# Fitting a nanobody to a ferredoxin subunit

How does a binder grip a surface that mixes exposed backbone, hydrophobic side chains and charged groups? Backbone needs precisely placed hydrogen-bond partners, while the side chains around it limit what can fit. That is the problem posed by this site of strands and loops on the 3-phenylpropionate dioxygenase ferredoxin subunit from Thioalkalivibrio.

Target sequence: MSDWVNVAPAGEIEPGKHQLVDVDDVPIAVFNIDGSYYAIEDLCSHEEYPIAEGEVKDNRITCPQHGAEFCLRTGAALTAPAYEPLTTFPVRIHEGVVQVRDDRWD

Starting nanobody: QLQLVESGGGLVQPGGSLRLSCAASGFTVGDYDMAWVRQPHGKGLEYIATIDSEDGSAYYSDSVKGRFTISRDNAKNTLYLQMNSLKPEDTAMYYCARLDDTGYAVQFYKGQGTQVTVSS

Structure prediction before any mutation:
């Protein structure tokens, strides 16, 4: 079981923004979407490029490499050319801190 | 369905006090982590106080710690924020929020807010 990793105090990540954190050499981006927090791997599933700097609109992020859109809430691929979802990770607020965990080894 | 209605805001002088209320319906306040958040004009949301559903533990941001107190009254299904020693920088729209921890996200549901203005 991997441990929870601190990302930022709750509220420090502004709406529409993200914070990157490295969890066992996995780059994870934690996004604030209208006060809600979601975590994805900073890796576009289409061609394995970093995605966290992509344009965020509503609940979608657009891969800057090919314009594929994904749901930030679920990781779901929403438009071609992507067909596989982004990897998502557990998120919580614990003692006022947003935390993420790499649960792929559970 | 889920509804959160904040009240108790208003105009107050620096150093004053206000007590905000949040009437919840469609769910039981004690079953969920709850929060007070605020949004100063033109800025993002700031989490200022949270209360844990299981043990009632409270967290406060450094900006309000020692001045604000979050509490709940499960019989009235109501969340409260007691605000003392108010400062001009506390001026903001204040929202009550329910936090849903789905495991893979913390989803945030807020009411319409109540305005607090601290001005001489």

Numbering runs sequentially along each chain, without an antibody scheme. In the starting design, binder G103 and V106 pair their backbones with target V91 and Y37, respectively, and several aromatic side chains pack around them.

Every structure and every shift in binding described here comes from computation, with no experimental measurement. Each candidate makes one mutation in the incumbent, the best design so far, and is compared with it.

## D to H at position 101

Binder D101 only grazes target V91 and R92. What happens when histidine takes its place?

Result: Predicted affinity rises, and this candidate becomes the incumbent. H101 rests against target R92 and hydrogen-bonds to the backbone of I93. Although aspartate seems the natural partner for arginine, a ring that can both pack and hydrogen-bond apparently serves better here.

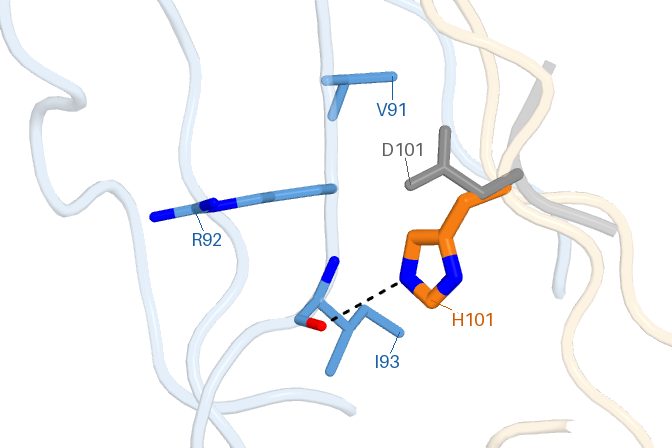
D to H at position 101, with the old side chain in gray, the new one in orange and target V91, R92 and I93 in blue. In every panel, a dashed line is a polar contact in that particular model; the discussion ignores those that don't recur across predictions.

## H to W at position 101

Binder H101 lies against target R92 and bonds to the I93 backbone. How does the larger ring system of tryptophan compare?

Result: The candidate comes out behind in the prediction, so H101 stays. No reliable bound arrangement emerges. Tryptophan may be too bulky, but there are no trustworthy contacts to confirm it.

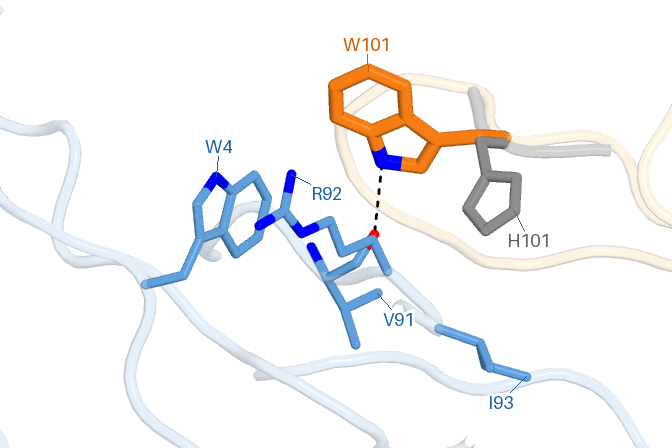
H to W at position 101, beside target W4, V91, R92 and I93.

## H to Y at position 101

Tyrosine, like histidine, combines a ring with a polar group. What follows when it replaces binder H101 next to target R92 and I93?

Result: Predicted affinity falls, and the incumbent stands. Again the complex cannot be modelled with confidence. Together with the tryptophan candidate, this suggests that the position has little room for a ring larger than histidine's.

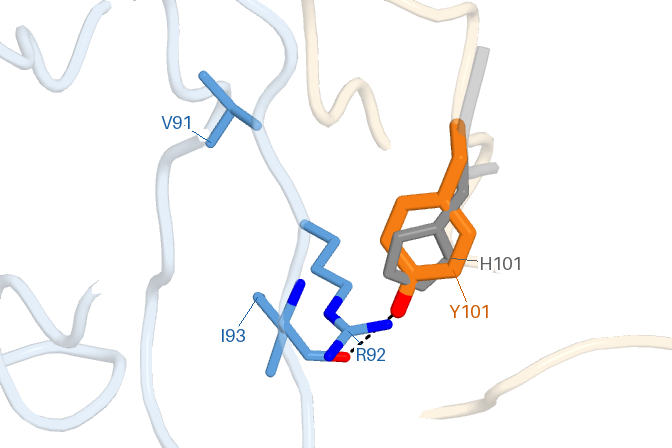
H to Y at position 101, with target V91, R92 and I93.

## H to I at position 101

Binder H101 offers packing to target R92 and a hydrogen bond to I93. How does branched, nonpolar isoleucine fare there?

Result: Isoleucine comes out behind in the prediction, and histidine is kept. I101 still leans on target R92, but its side chain cannot hydrogen-bond. Histidine's polarity or flat shape probably supplies something that hydrocarbon contact alone does not.

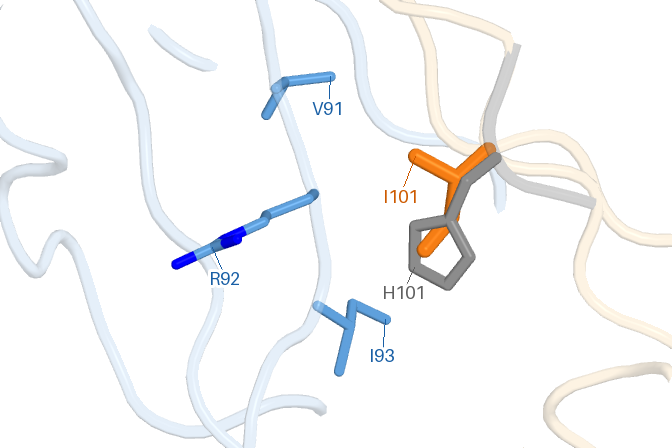
H to I at position 101, near target V91, R92 and I93.

## A to G at position 105

Binder A105 sits against target Y38. What is the effect of removing its methyl group to leave glycine?

Result: Predicted affinity is about unchanged, and the incumbent keeps A105. G105 only brushes target Y37, Y38 and V91, and binder V106 loses its packing against Y37. These small packing differences appear to matter little overall.

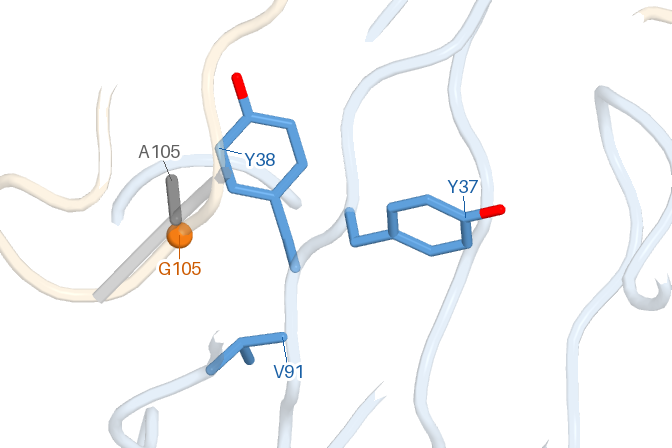
A to G at position 105, with target Y37, Y38 and V91.

## Y to R at position 59

Binder Y59 lies against the target loop at E95 and G96. How does positively charged arginine do beside that glutamate?

Result: Predicted affinity falls, so Y59 remains. R59 packs against target E95 and forms a salt bridge with it, but the G96 contact goes. Binder Y47 also loses its hydrogen bond to the target G35 backbone and its packing with Y37. The salt bridge, which must compete with water, probably fails to repay those losses.

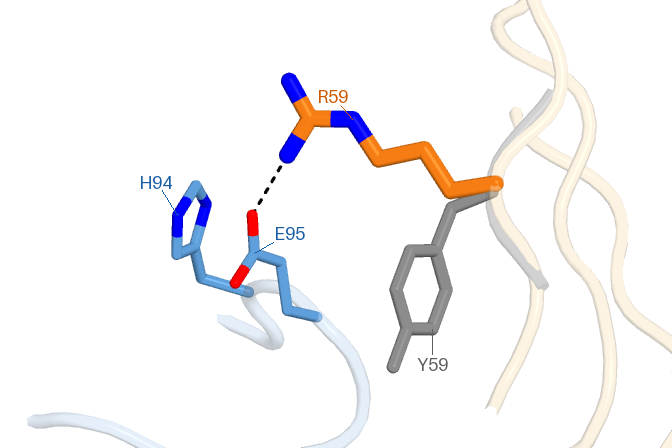
Y to R at position 59, with the old binder laid onto the new pose beside target H94 and E95.

## F to N at position 108

Binder F108 covers target G35, while its backbone hydrogen-bonds to S36. What does small, polar asparagine do in this spot?

Result: In the prediction, this candidate comes out behind and is set aside. N108 hydrogen-bonds to the target G35 backbone, but the earlier packing and the S36 bond disappear. Nonpolar contact seems to suit this glycine better than a polar partner does.

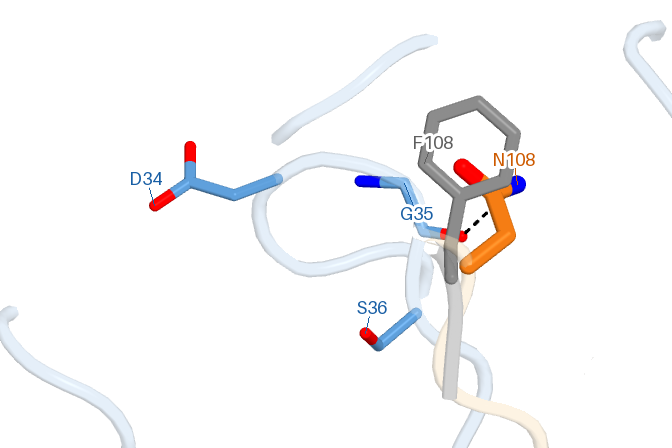
F to N at position 108, alongside target D34, G35 and S36.

## T to Q at position 50

Binder T50 has only a glancing contact with target G96. Does the longer reach of glutamine change anything?

Result: The two designs come out about level in the prediction, and T50 is retained. Q50 skims target I93, E95 and G96. Binder L45 gains contact with target G11, binder Y47 with target G96, and binder Y59 bonds to the target E95 backbone. However, Y47 gives up its bond to target G35 and its packing with Y37, so gains and losses plausibly cancel.

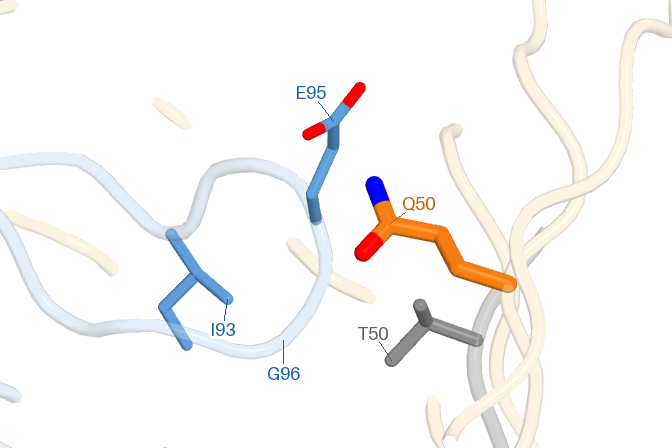
T to Q at position 50, with target I93, E95 and G96.

## Y to V at position 104

Binder Y104 spreads across target T88, F89, P90 and D103, and hydrogen-bonds to that aspartate. How does compact, hydrophobic valine compare?

Result: Predicted affinity falls, and tyrosine stays. The candidate has no dependable placement on the target. Valine lacks both the broad ring and the hydroxyl, so it probably cannot span this loop surface or satisfy the aspartate.

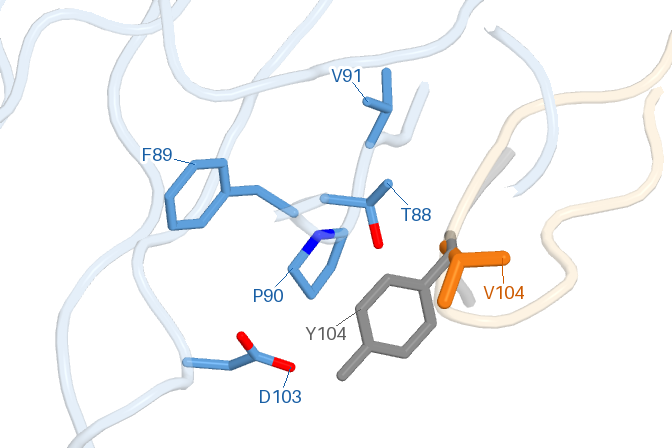
Y to V at position 104, among target T88, F89, P90, V91 and D103.

## D to E at position 52

Binder D52 makes no consistent contact with the target. What happens when glutamate carries the same charge one methylene farther out?

Result: This candidate comes out ahead in the prediction and becomes the incumbent, carrying E52 along with H101. E52 hydrogen-bonds to the backbone of target E95. Since the charge is unchanged, added reach is the likely explanation.

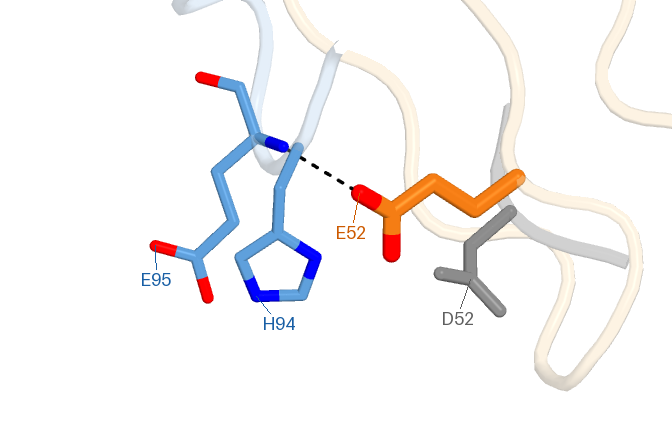
D to E at position 52, near target H94 and E95.

## V to I at position 106

Binder V106 pairs its backbone with target Y37 and nestles among Y37, V91, R92 and I93. What does the extra carbon of isoleucine do?

Result: Predicted affinity falls, leaving V106 in place. I106 keeps the same backbone bond and packing partners, so the contacts do not explain the difference. One possibility is that valine already fills the available space.

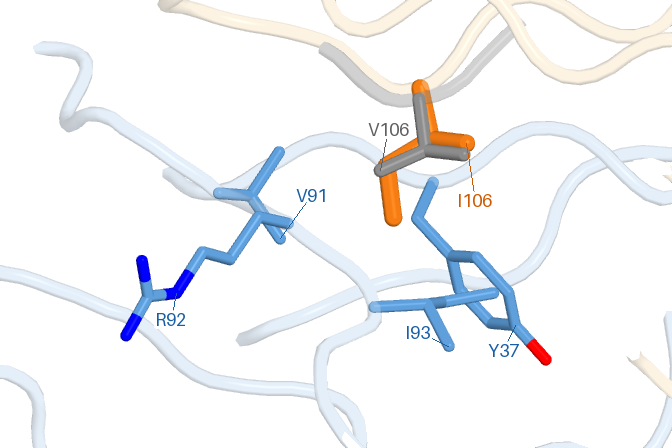
V to I at position 106, with target Y37, V91, R92 and I93.

## H to V at position 101

In the present incumbent, binder H101 packs against target R92 and I93. How does the shorter, branched valine perform?

Result: Valine comes out far behind in the prediction, and H101 is retained. V101 merely grazes target V91. Binder G103 loses its backbone bond to V91, and binder Y47 loses contact with target G11. Histidine's fit may therefore help hold the surrounding interface in position.

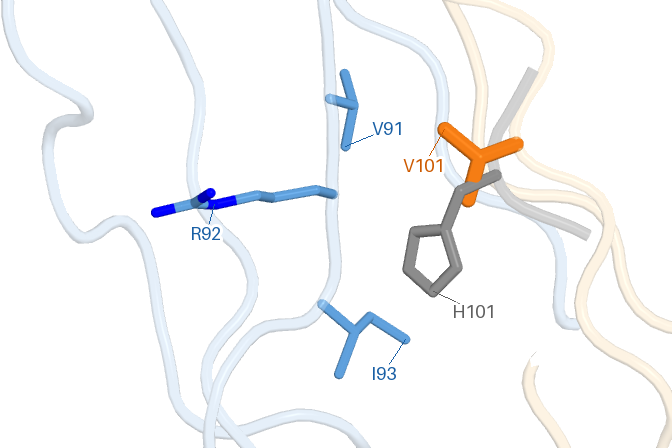
H to V at position 101, beside target V91, R92 and I93.

## V to H at position 106

Binder V106 sits among target strand residues Y37, V91, R92 and I93, with its backbone bonded to Y37. What if histidine occupies this position?

Result: Predicted affinity falls sharply, and the incumbent holds. The model yields no convincing bound structure. A larger, polar ring probably suits this mostly hydrophobic space poorly, consistent with the tight fit suggested by isoleucine.

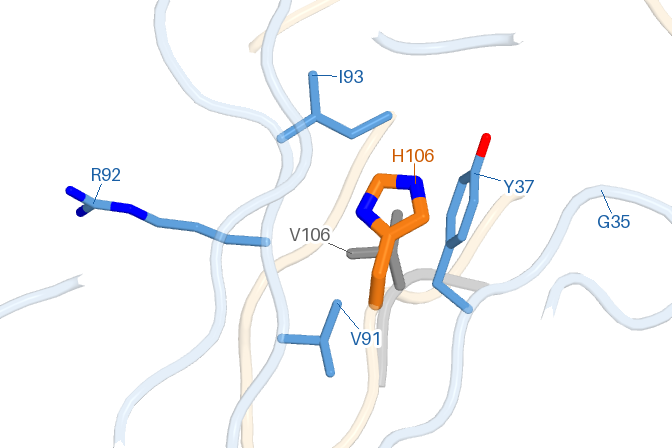
H to V's neighbouring residues are target G35, Y37, V91, R92 and I93 in this close-up of V to H at position 106.

## F to L at position 108

Binder F108 now rests on target G35 and S36, with a hydrogen bond from its backbone to S36. What comes of exchanging its ring for leucine's branched chain?

Result: Predicted affinity rises substantially, and L108 joins E52 and H101 in the incumbent. Leucine keeps the target G35 contact and the S36 bond but adds no partner, so the contacts do not account for so large a gain. A smaller side chain may settle more easily here, provided that, unlike asparagine, it is nonpolar.

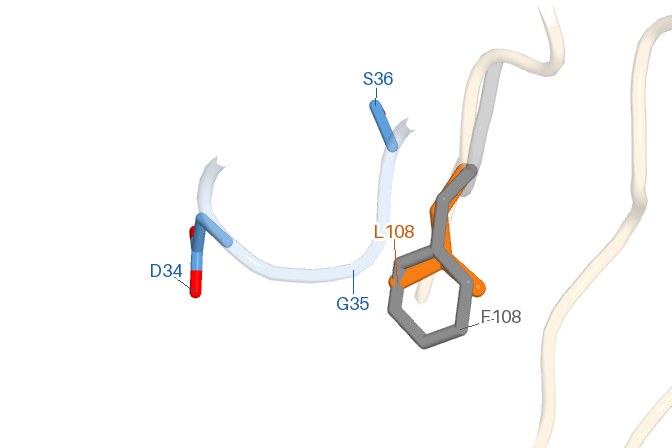
F to L at position 108, with target D34, G35 and S36.

## G to A at position 103

Binder G103 forms a backbone-to-backbone hydrogen bond with target V91. What does alanine's methyl group change?

Result: The candidate comes out behind in the prediction, so glycine stays. A103 loses that bond and only lightly touches target P90 and V91. Binder H101 trades its packing against target I93 for a bond to the I93 backbone. Glycine's small size or conformational freedom probably permits the close backbone approach.

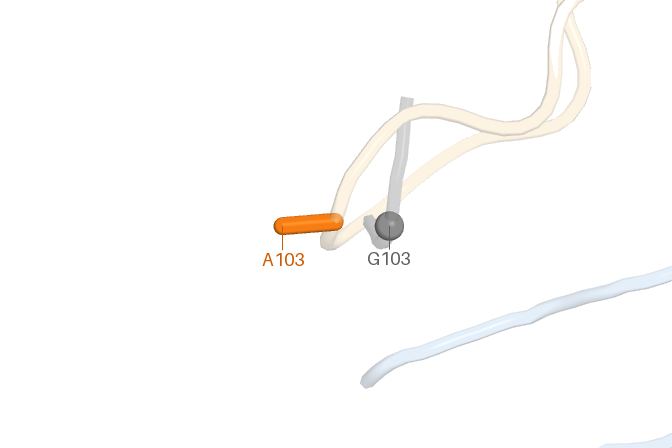
Close-up of G to A at binder position 103.

## E to D at position 52

Binder E52 hydrogen-bonds to the target E95 backbone. With L108 now in the binder, how does a return to aspartate fare?

Result: Predicted affinity falls, and E52 is kept. D52 again finds no lasting contact with the target, supporting the inference that the shorter side chain cannot bridge the gap.

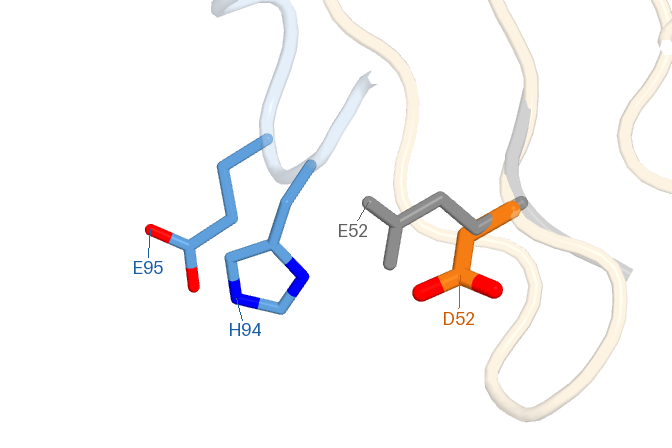
E to D at position 52, beside target H94 and E95.

## E to Q at position 52

Binder E52 meets the target E95 backbone with a negatively charged side chain. What happens with glutamine, which is similar in length but neutral?

Result: Predicted affinity holds about steady, and the incumbent remains. Q52 preserves the bond to the backbone and also packs against target E95. Length and hydrogen bonding appear to matter more here than charge.

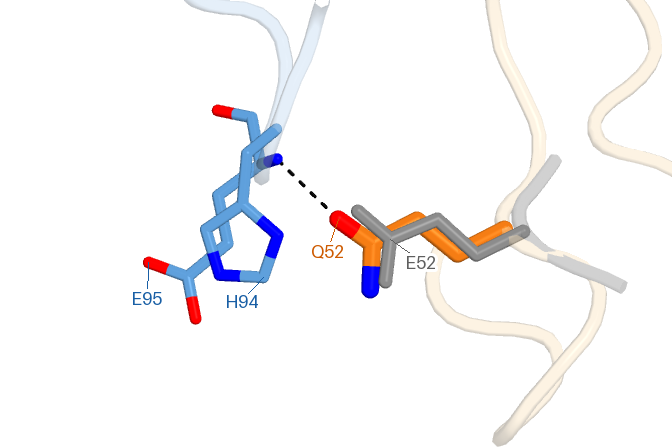
E to Q at position 52, with target H94 and E95.

## The best design and what this target wants

The best design overall combines D to E at position 52, D to H at position 101 and F to L at position 108. It comes out far ahead of the starting nanobody in the prediction, and its interface is modelled with confidence.

Final nanobody: QLQLVESGGGLVQPGGSLRLSCAASGFTVGDYDMAWVRQPHGKGLEYIATIESEDGSAYYSDSVKGRFTISRDNAKNTLYLQMNSLKPEDTAMYYCARLDHTGYAVQLYKGQGTQVTVSS

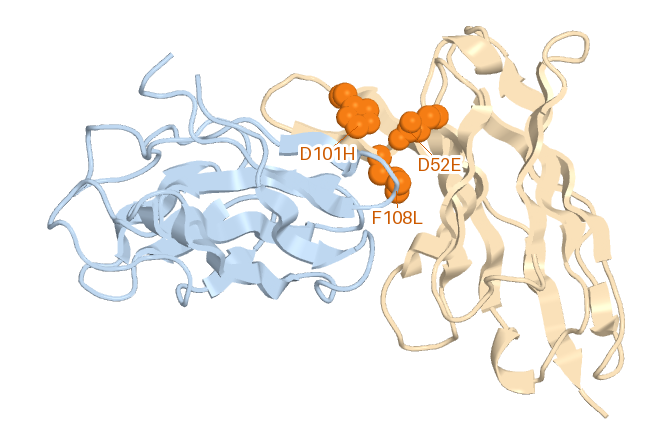
The whole final complex, with the target in pale blue, the binder in pale orange and side chains that differ from the start as orange spheres.

The predictions favor an interface carried mainly by binder positions 101 to 108. Glycine at 103 and valine at 106 pair their backbones with target V91 and Y37. Histidine at 101 fits against target R92 and I93, tyrosine at 104 covers target T88 to P90 and bonds to target D103, and leucine at 108 gives target G35 a nonpolar partner.

Around this core, the predictions favor tyrosine at binder position 59 and a polar side chain at 52 long enough to reach the target E95 backbone, either glutamate or glutamine. Binder Y47 packs broadly and L45 meets target D34, though neither is varied here. Binder positions 50 and 105 tolerate the mutations tried.

The predictions argue against added bulk at binder positions 103 and 106, larger rings or branched hydrocarbons at 101, and trimming the tyrosine at 104 to valine. They also discourage trading established packing for a new polar interaction, as with arginine at 59 or asparagine at 108. Overall, they favor side chains sized to fit closely while leaving hydrogen bonds to the target's backbone within reach.